An arginine on a helix, long and positively charged, is the landmark of this site on a type II toxin-antitoxin system VapC family toxin from Bacteroidales. The binder is a nanobody, numbered sequentially along its chain. Structures and outcomes here are computed rather than measured, so every effect on binding is a prediction.

Target: MGRKQHRPHNGTGKATVQIPRVLKRQNVNHIFVDTNVLIGAWSNKKDDRYCLQYLFSLNGKELYISSLSVAQLASVFQKKKTNDEIRDILKELAHRFSILDFTKDDIAVSLKETGADIEDNIQYVISKKKKCYTFVTNNIKDYRVFGDIQVLKPKNIRMIPR

Starting nanobody: EVQLLESGGGLVQPGGSLRLSCAASGRTFSIRYMAWFRQAPGKERELVSEINRGGLALYADSVKGRFTISRDNSKNTLYLQMNSLKPEDTAVYYCNAFAAYGRKGDDYWGQGTLVTVSS

Here is the predicted structure of the unmutated complex.
Amino acid sequence: MGRKQHRPHNGTGKATVQIPRVLKRQNVNHIFVDTNVLIGAWSNKKDDRYCLQYLFSLNGKELYISSLSVAQLASVFQKKKTNDEIRDILKELAHRFSILDFTKDDIAVSLKETGADIEDNIQYVISKKKKCYTFVTNNIKDYRVFGDIQVLKPKNIRMIPR
Amino acid sequence: EVQLLESGGGLVQPGGSLRLSCAASGRTFSIRYMAWFRQAPGKERELVSEINRGGLALYADSVKGRFTISRDNSKNTLYLQMNSLKPEDTAVYYCNAFAAYGRKGDDYWGQGTLVTVSS
Repeated sequence: MGRKQHRPHNGTGKATVQIPRVLKRQNVNHIFVDTNVLIGAWSNKKDDRYCLQYLFSLNGKELYISSLSVAQLASVFQKKKTNDEIRDILKELAHRFSILDFTKDDIAVSLKETGADIEDNIQYVISKKKKCYTFVTNNIKDYRVFGDIQVLKPKNIRMIPR
Repeated sequence: EVQLLESGGGLVQPGGSLRLSCAASGRTFSIRYMAWFRQAPGKERELVSEINRGGLALYADSVKGRFTISRDNSKNTLYLQMNSLKPEDTAVYYCNAFAAYGRKGDDYWGQGTLVTVSS
């Protein structure tokens, strides 16, 4: 509640060149992974697979996906994989990621967001619930319009947040 | 609608330091990200470092620990402090801004400033 009541320190429009290291480190540790990266990894796309392997090797990072992404992945694969294969993928996702709920309130908030793609707005809104300021996605430009996140493409995964 | 003007390039010995500046003008409120790219002869332009509106920075592995990006929003100026320079850092350095207008965004580029690291 304390810091939520304001960013009055930042309400003047002056962006801080230096963010308090504690707040910056906390937010940098939360990484959100977009649906297209998950689909690519289980479709044997090298950059997406390498990206997830790298993320899973990190210490001190929390990895998030949305429950919307889980449903999307299942839908995409229903004609390409057996039900048992899909179940195995979903178990792996639940093991490797914290899954954030997709709610009706997220829909309402996302309708007010700037992004052109409604699905991307929904993912952005869901990610903010855990202050995920690092996004991994193949859809770079659509997420860069939000301006307050670090957007990493899987092939460029070695760009390190500071 | 955004204009970028780099300065600070020059000739420096290995191990030396330089500070690049990029003054932004025009519709600077629309800027979401600012960045430094570089292009060495015969190579593709590569991202060196990027900073978002909140001051979160990214660095290429090749410059991490040696370069520091920073931004002064009151002056609409982006900086790149380059320390422990190597001959491999020789390139034209470009300032970049990603600005968004509603649902779409575009990149804007400066003219470049040459950095030469040589004995």

Each variant makes substitutions in the nanobody and is compared with the reference, the best design so far, initially the starting sequence.

What do L56I, Y59A and F98Y do together? In CDR2, L56 rests on target Y133 and Y59 grazes target M159. In CDR3, F98 lies against the target's helical K141, R144 and V145.

Result: Predicted affinity decreases sharply, with no reliable binding pose. Branching at 56 or a hydroxyl at 98 may disturb the packing.

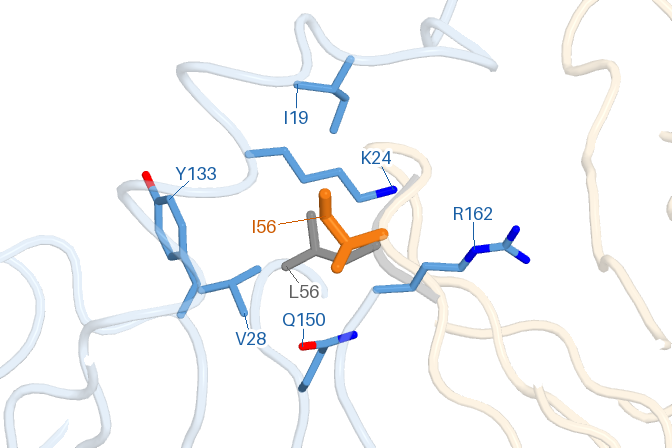
L56I is overlaid on the reference pose near target Y133 and Q150, with the old side chain gray, the new orange and target residues blue. Each close-up shows one of several predicted models, with close polar atoms joined by dashes; only those that persist from model to model count as bonds in the text.

How does Y33D fare with L56I and Y59F? Besides those CDR2 contacts, this alters CDR1's Y33, which touches target R144, G147 and I149 and hydrogen-bonds to the I149 backbone.

Result: The set is expected to hurt greatly, and placement becomes uncertain. Aspartate probably cannot replace tyrosine's reach and broad ring.

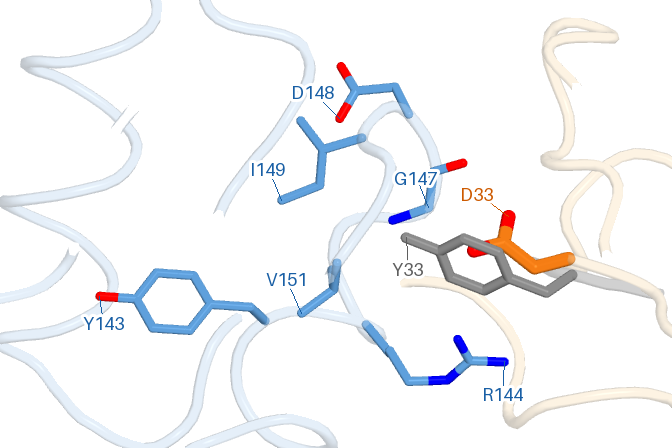
Y33D is overlaid on the reference pose near target R144, G147 and I149.

What follows from Y33F, E50A, G54L and L56H? Y33 and L56 sit as before, CDR2's E50 forms a salt bridge with target R144, and G54 has no lasting contact.

Result: A large decrease in predicted affinity leaves no dependable pose. Removing both the tyrosine hydroxyl and the glutamate charge plausibly costs polar anchoring.

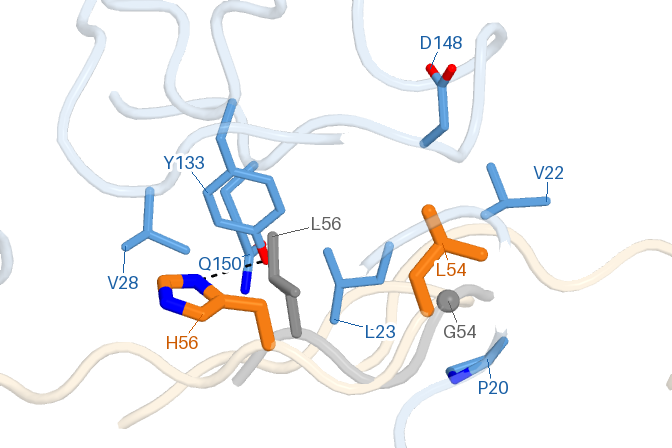
L56H and G54L appear with target V22, Y133 and D148.

What about R32Y, L58D and F98V? CDR1's R32 touches target G147 and hydrogen-bonds to the target V145 backbone. CDR2's L58 nestles against target Q150, L152 and M159, while F98 covers the helix.

Result: These substitutions are expected to hurt badly. The pose is unresolved, but a charge would probably suit the largely nonpolar surroundings of 58 poorly.

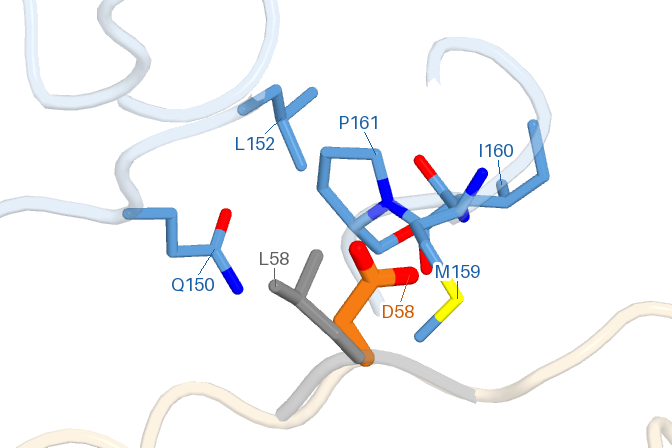
L58D is overlaid on the reference pose near target Q150, L152 and M159.

How does CDR3 respond to F98L, R103F and D107T? F98 meets the helix and D107 brushes target K141. R103 lies on target loop residues G115 and A116, hydrogen-bonding to the G115 backbone.

Result: Predicted affinity decreases steeply, without a trustworthy pose. Losing the ring at 98 or the hydrogen-bond donor at 103 could contribute.

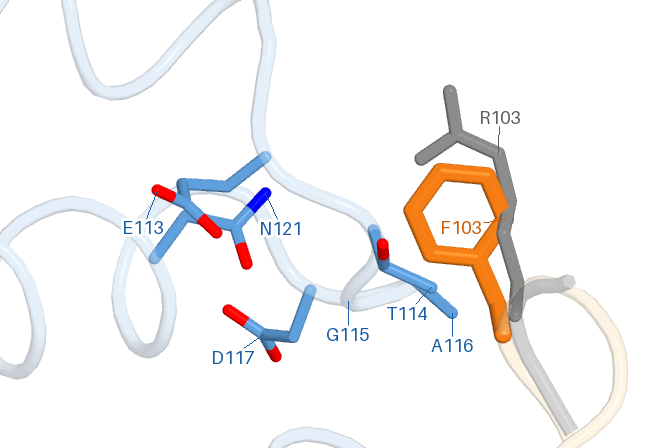
R103F is overlaid on the reference pose near target G115 and A116.

What happens with Y33E, G54M, L58Y and F98Y? These replace the uncontacted G54, the leucine against target L152, and both rings touching target R144.

Result: The variant is expected to hurt binding severely, and no clear arrangement emerges. Glutamate may substitute poorly for a ring even beside arginine, and tyrosine may crowd position 58.

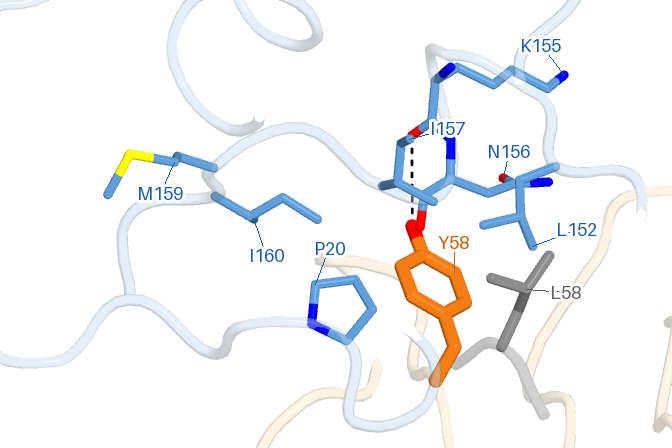
L58Y appears with target L152, I157 and M159.

What is the effect of R32E, L58F, Y59G and R103A? The arginines hydrogen-bond to the target backbone at V145 and G115, while L58 and, lightly, Y59 touch target M159.

Result: Predicted affinity decreases greatly, with placement uncertain. Neither arginine's replacement has a side-chain donor, and glycine may loosen CDR2.

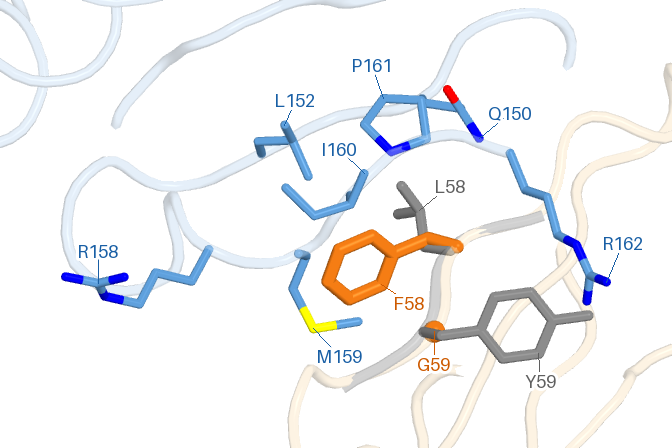
L58F and Y59G are overlaid on the reference pose near target L152 and M159.

How do R32K, G54A, L56Q and A57T fare? R32 contacts target V145 and G147, and L56 target Y133. G54 and A57 in CDR2 make no lasting contact.

Result: Predicted affinity increases, and this variant becomes the reference. In a shifted pose, Q56 touches target L23, Y133, I149 and Q150, hydrogen-bonding to target Q26 and the Y133 and Q150 backbones. A54 meets target V22 and D148, and T57's backbone bonds to target Q150. K32 keeps target G147 but loses the hydrogen bond, and Y33 stops packing against target I149. The CDR2 gains probably outweigh these losses, since glutamine can both pack and pair with backbone groups, though no substitution is isolated.

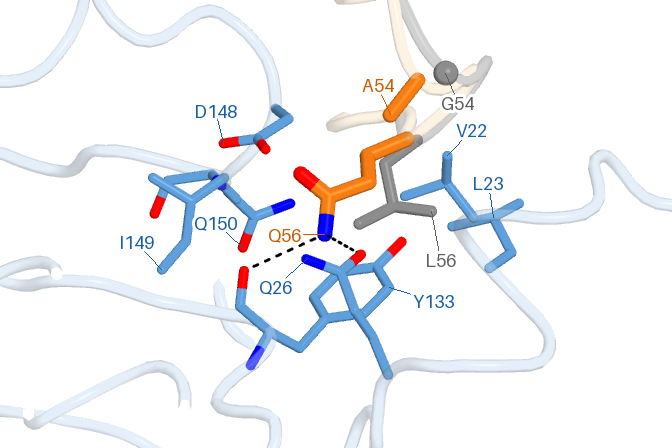
L56Q and G54A appear with target V22, Q26, Y133, D148 and Q150.

What do N52T, R53K and G105Y bring? In CDR2, N52 skims target G147 through Q150 and R53 bonds backbone to backbone with target G147. CDR3's G105 grazes target K141 and V145.

Result: They are expected to hurt considerably, leaving no credible pose. Lysine could keep a backbone bond, so branching at 52 or bulk at 105 seems a likelier cause.

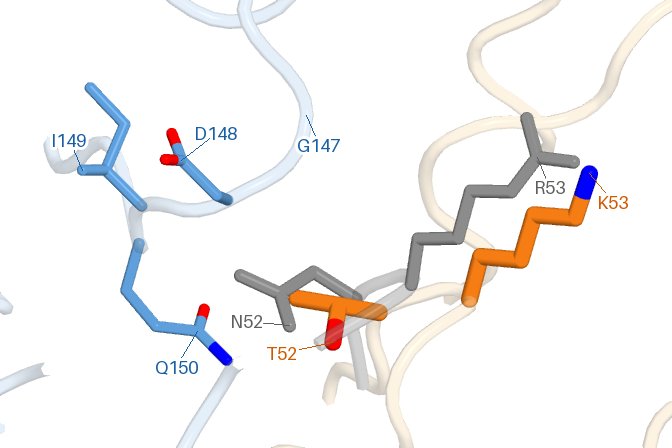
N52T and R53K appear with target G147 through Q150.

What about L58N, R103S and G105I? L58 rests on the target's L152 and M159 patch, R103 on its G115 loop, and G105 lightly on its helix.

Result: Predicted affinity decreases markedly, and the pose is unresolved. Smaller polar residues may surrender packing, while isoleucine may restrict CDR3.

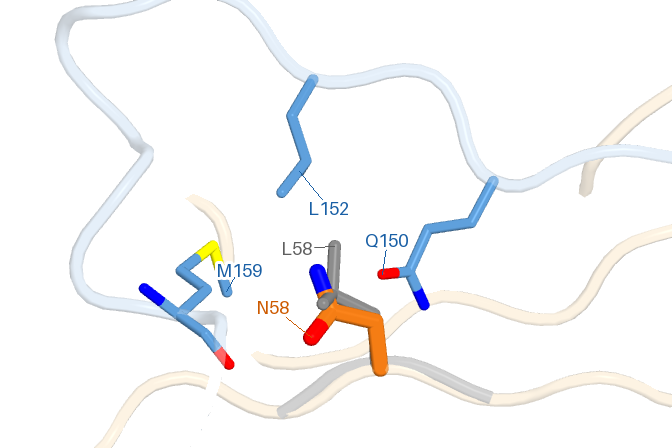
L58N is overlaid on the reference pose near target Q150, L152 and M159.

How do K32Y, G55S, Q56Y and D107Y compare? K32 touches target G147, and Q56 holds its hydrogen bonds around target Y133. CDR2's G55 brushes target P20 and L23, and D107 target K141.

Result: The combination is expected to hurt greatly, with no reliable placement. Tyrosine probably cannot reproduce glutamine's bonding geometry at 56.

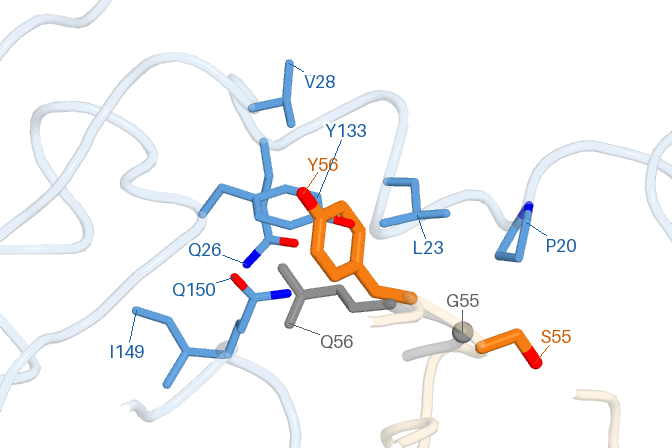
Q56Y and G55S are overlaid on the reference pose near target L23, Q26 and Y133.

What follows from K32L, E50V, R53P and F98L? K32 and R53 contact target G147, while E50 and F98 engage target R144.

Result: Predicted affinity decreases sharply, again without a clear pose. Valine cannot form the salt bridge and proline constrains the backbone, and either could matter.

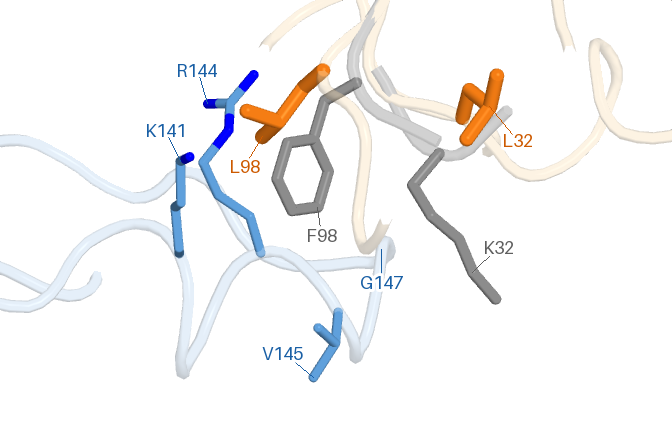
F98L and K32L are overlaid on the reference pose near target R144, V145 and G147.

How does CDR2 respond to R53T, A54F, G55L and L58M? R53 bonds to target G147, A54 touches target V22 and D148, G55 grazes target P20 and L23, and L58 covers its usual patch.

Result: The set is expected to hurt. F54 reaches target P20, L23 and D148, and M58 keeps leucine's partners. However, T53 and L55 lack lasting contacts, and T57 loses its bond to target Q150. Added bulk may displace the loop's backbone.

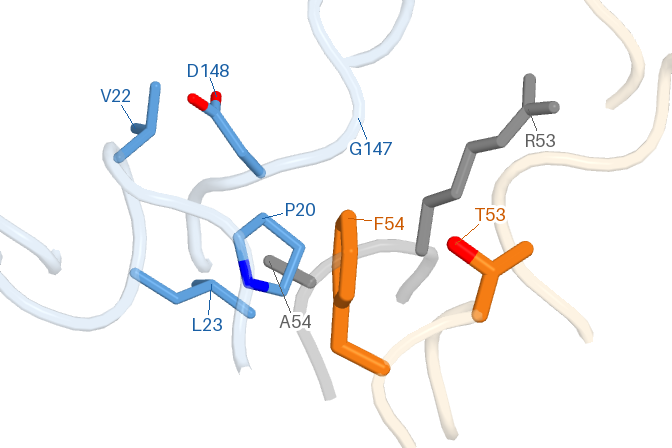
A54F and R53T appear with target P20, L23, G147 and D148.

What happens with R53T, A54V and R103H? Again R53 bonds to target G147 and A54 touches target V22 and D148, while R103 rests on target G115 and A116.

Result: Together they are expected to help, and the variant becomes the reference. T53 keeps the backbone bond to target G147, adding packing and another hydrogen bond there. V54 touches target D148, and H103 retains arginine's partners. Since T53 lost contact in the previous variant, its fit seems to depend on its neighbors, perhaps on their being compact.

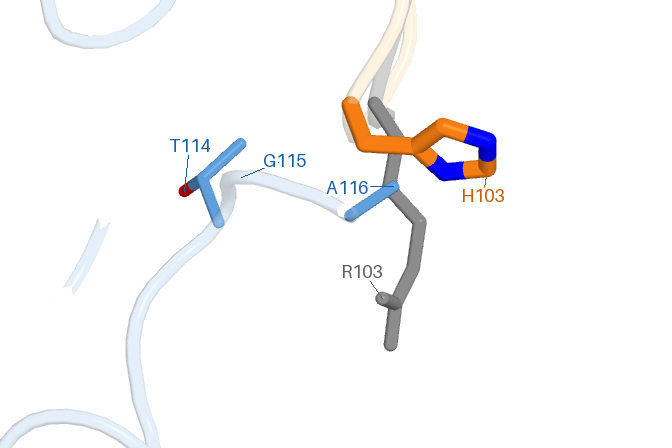
R103H appears with target T114, G115 and A116.

What do G102A, K104R and D107Y do in CDR3? All three original residues touch lightly: G102 at target T114 and V145, K104 at V145, and D107 at K141.

Result: Predicted affinity decreases greatly. The pose moves, with Y107 meeting target K141 and hydrogen-bonding to target R144, and H103 bonding to the target T114 backbone. E50 loses its salt bridge, and Y33 loses its packing against target G147 and bond to target I149. The new contacts apparently fail to compensate.

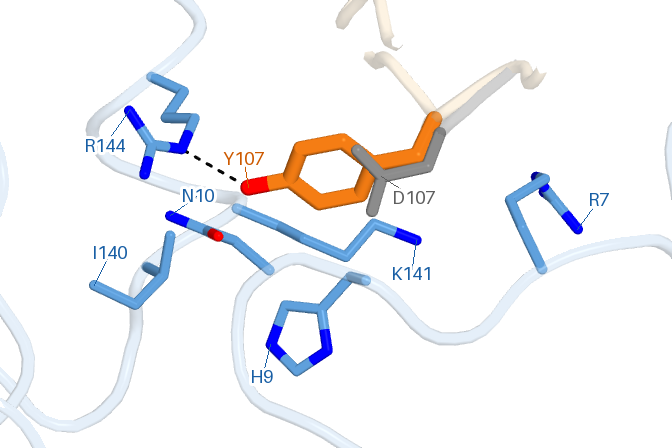
D107Y appears near target K141 and R144, with the reference overlaid on the new pose.

How do G55T, F98W, K104V and G105I fare? G55 now grazes target H9, F98 covers target K141, R144 and V145, and K104 and G105 skim that helix.

Result: They are expected to hurt badly. In an altered pose, W98 misses target K141, T55 and V104 lack lasting contacts, and I105 only brushes target V145. L58 loses target M159, and H103 target G115. Extra bulk may push the nanobody out of position.

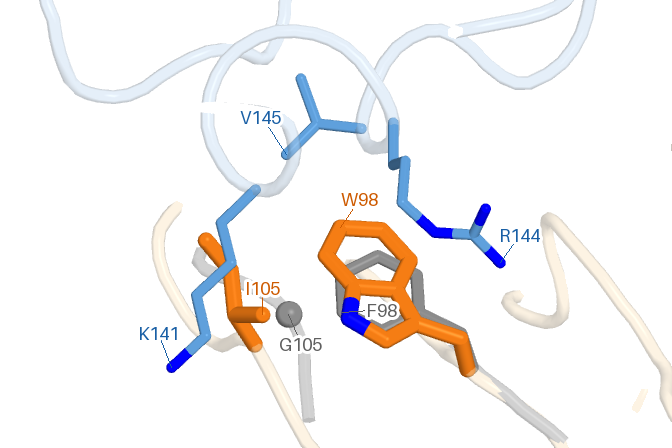
F98W and G105I appear near target K141, R144 and V145, with the reference overlaid on the new pose.

What about N52D, Y59H and G102D? N52 skims target G147 through Q150, Y59 target M159, and G102 target T114 and V145.

Result: Predicted affinity decreases steeply. As the nanobody shifts, D52 hydrogen-bonds to target Y133, and H103 touches and bonds to target T114. H59 still grazes target M159, D102 has no lasting contact, and V54 loses target D148. Repulsion between D52 and that aspartate is possible, but the contacts do not explain so large a decrease.

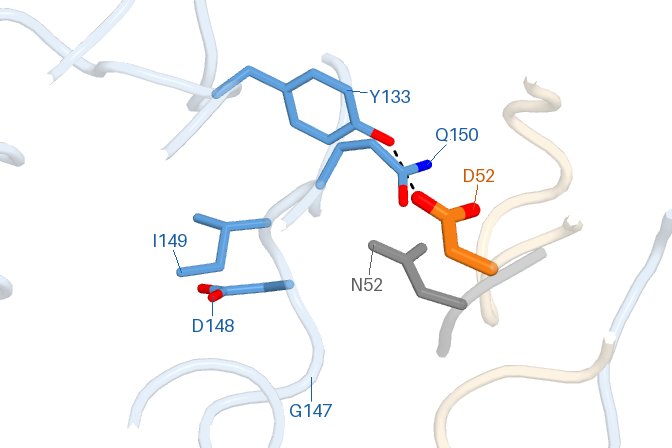
N52D appears with target Y133, D148 and Q150.

The best design overall carries R32K, R53T, G54V, L56Q, A57T and R103H. Its predicted affinity is far above the start's, and its modeled interface is moderately confident.

Final nanobody: EVQLLESGGGLVQPGGSLRLSCAASGRTFSIKYMAWFRQAPGKERELVSEINTVGQTLYADSVKGRFTISRDNSKNTLYLQMNSLKPEDTAVYYCNAFAAYGHKGDDYWGQGTLVTVSS

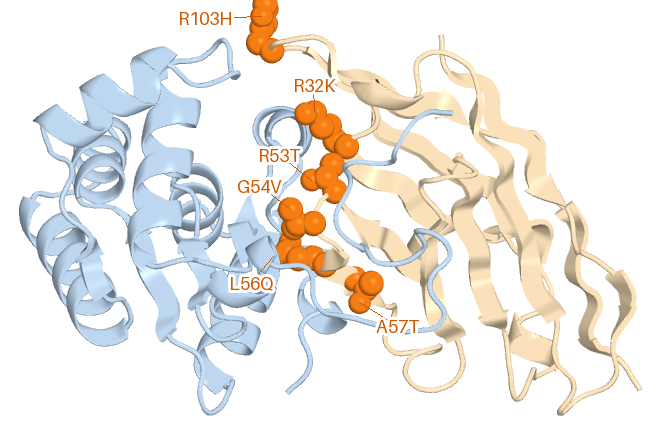
The final complex shows the target in pale blue and the binder in pale orange, with side chains that differ from the start as orange spheres.

The predictions favor a binder that surrounds target R144 with an acid at 50, tyrosine at 33 and phenylalanine at 98, and covers target M159 with L58 and framework L47. Along target G147 to Q150, they favor compact T53 and V54 and backbone hydrogen bonds from 53 and 57. Q56 lies against target Y133 and Q150, although its earlier hydrogen bonds are absent from the final model. K32 and A100 meet target V145, and H103 meets the target's G115 loop.

Because substitutions came in groups, the cautions are inferences. The predictions disfavor removing the salt bridge, replacing Y33, L58 or F98, adding large side chains at 54, 55 or 105, and gaining peripheral contacts at the expense of central ones.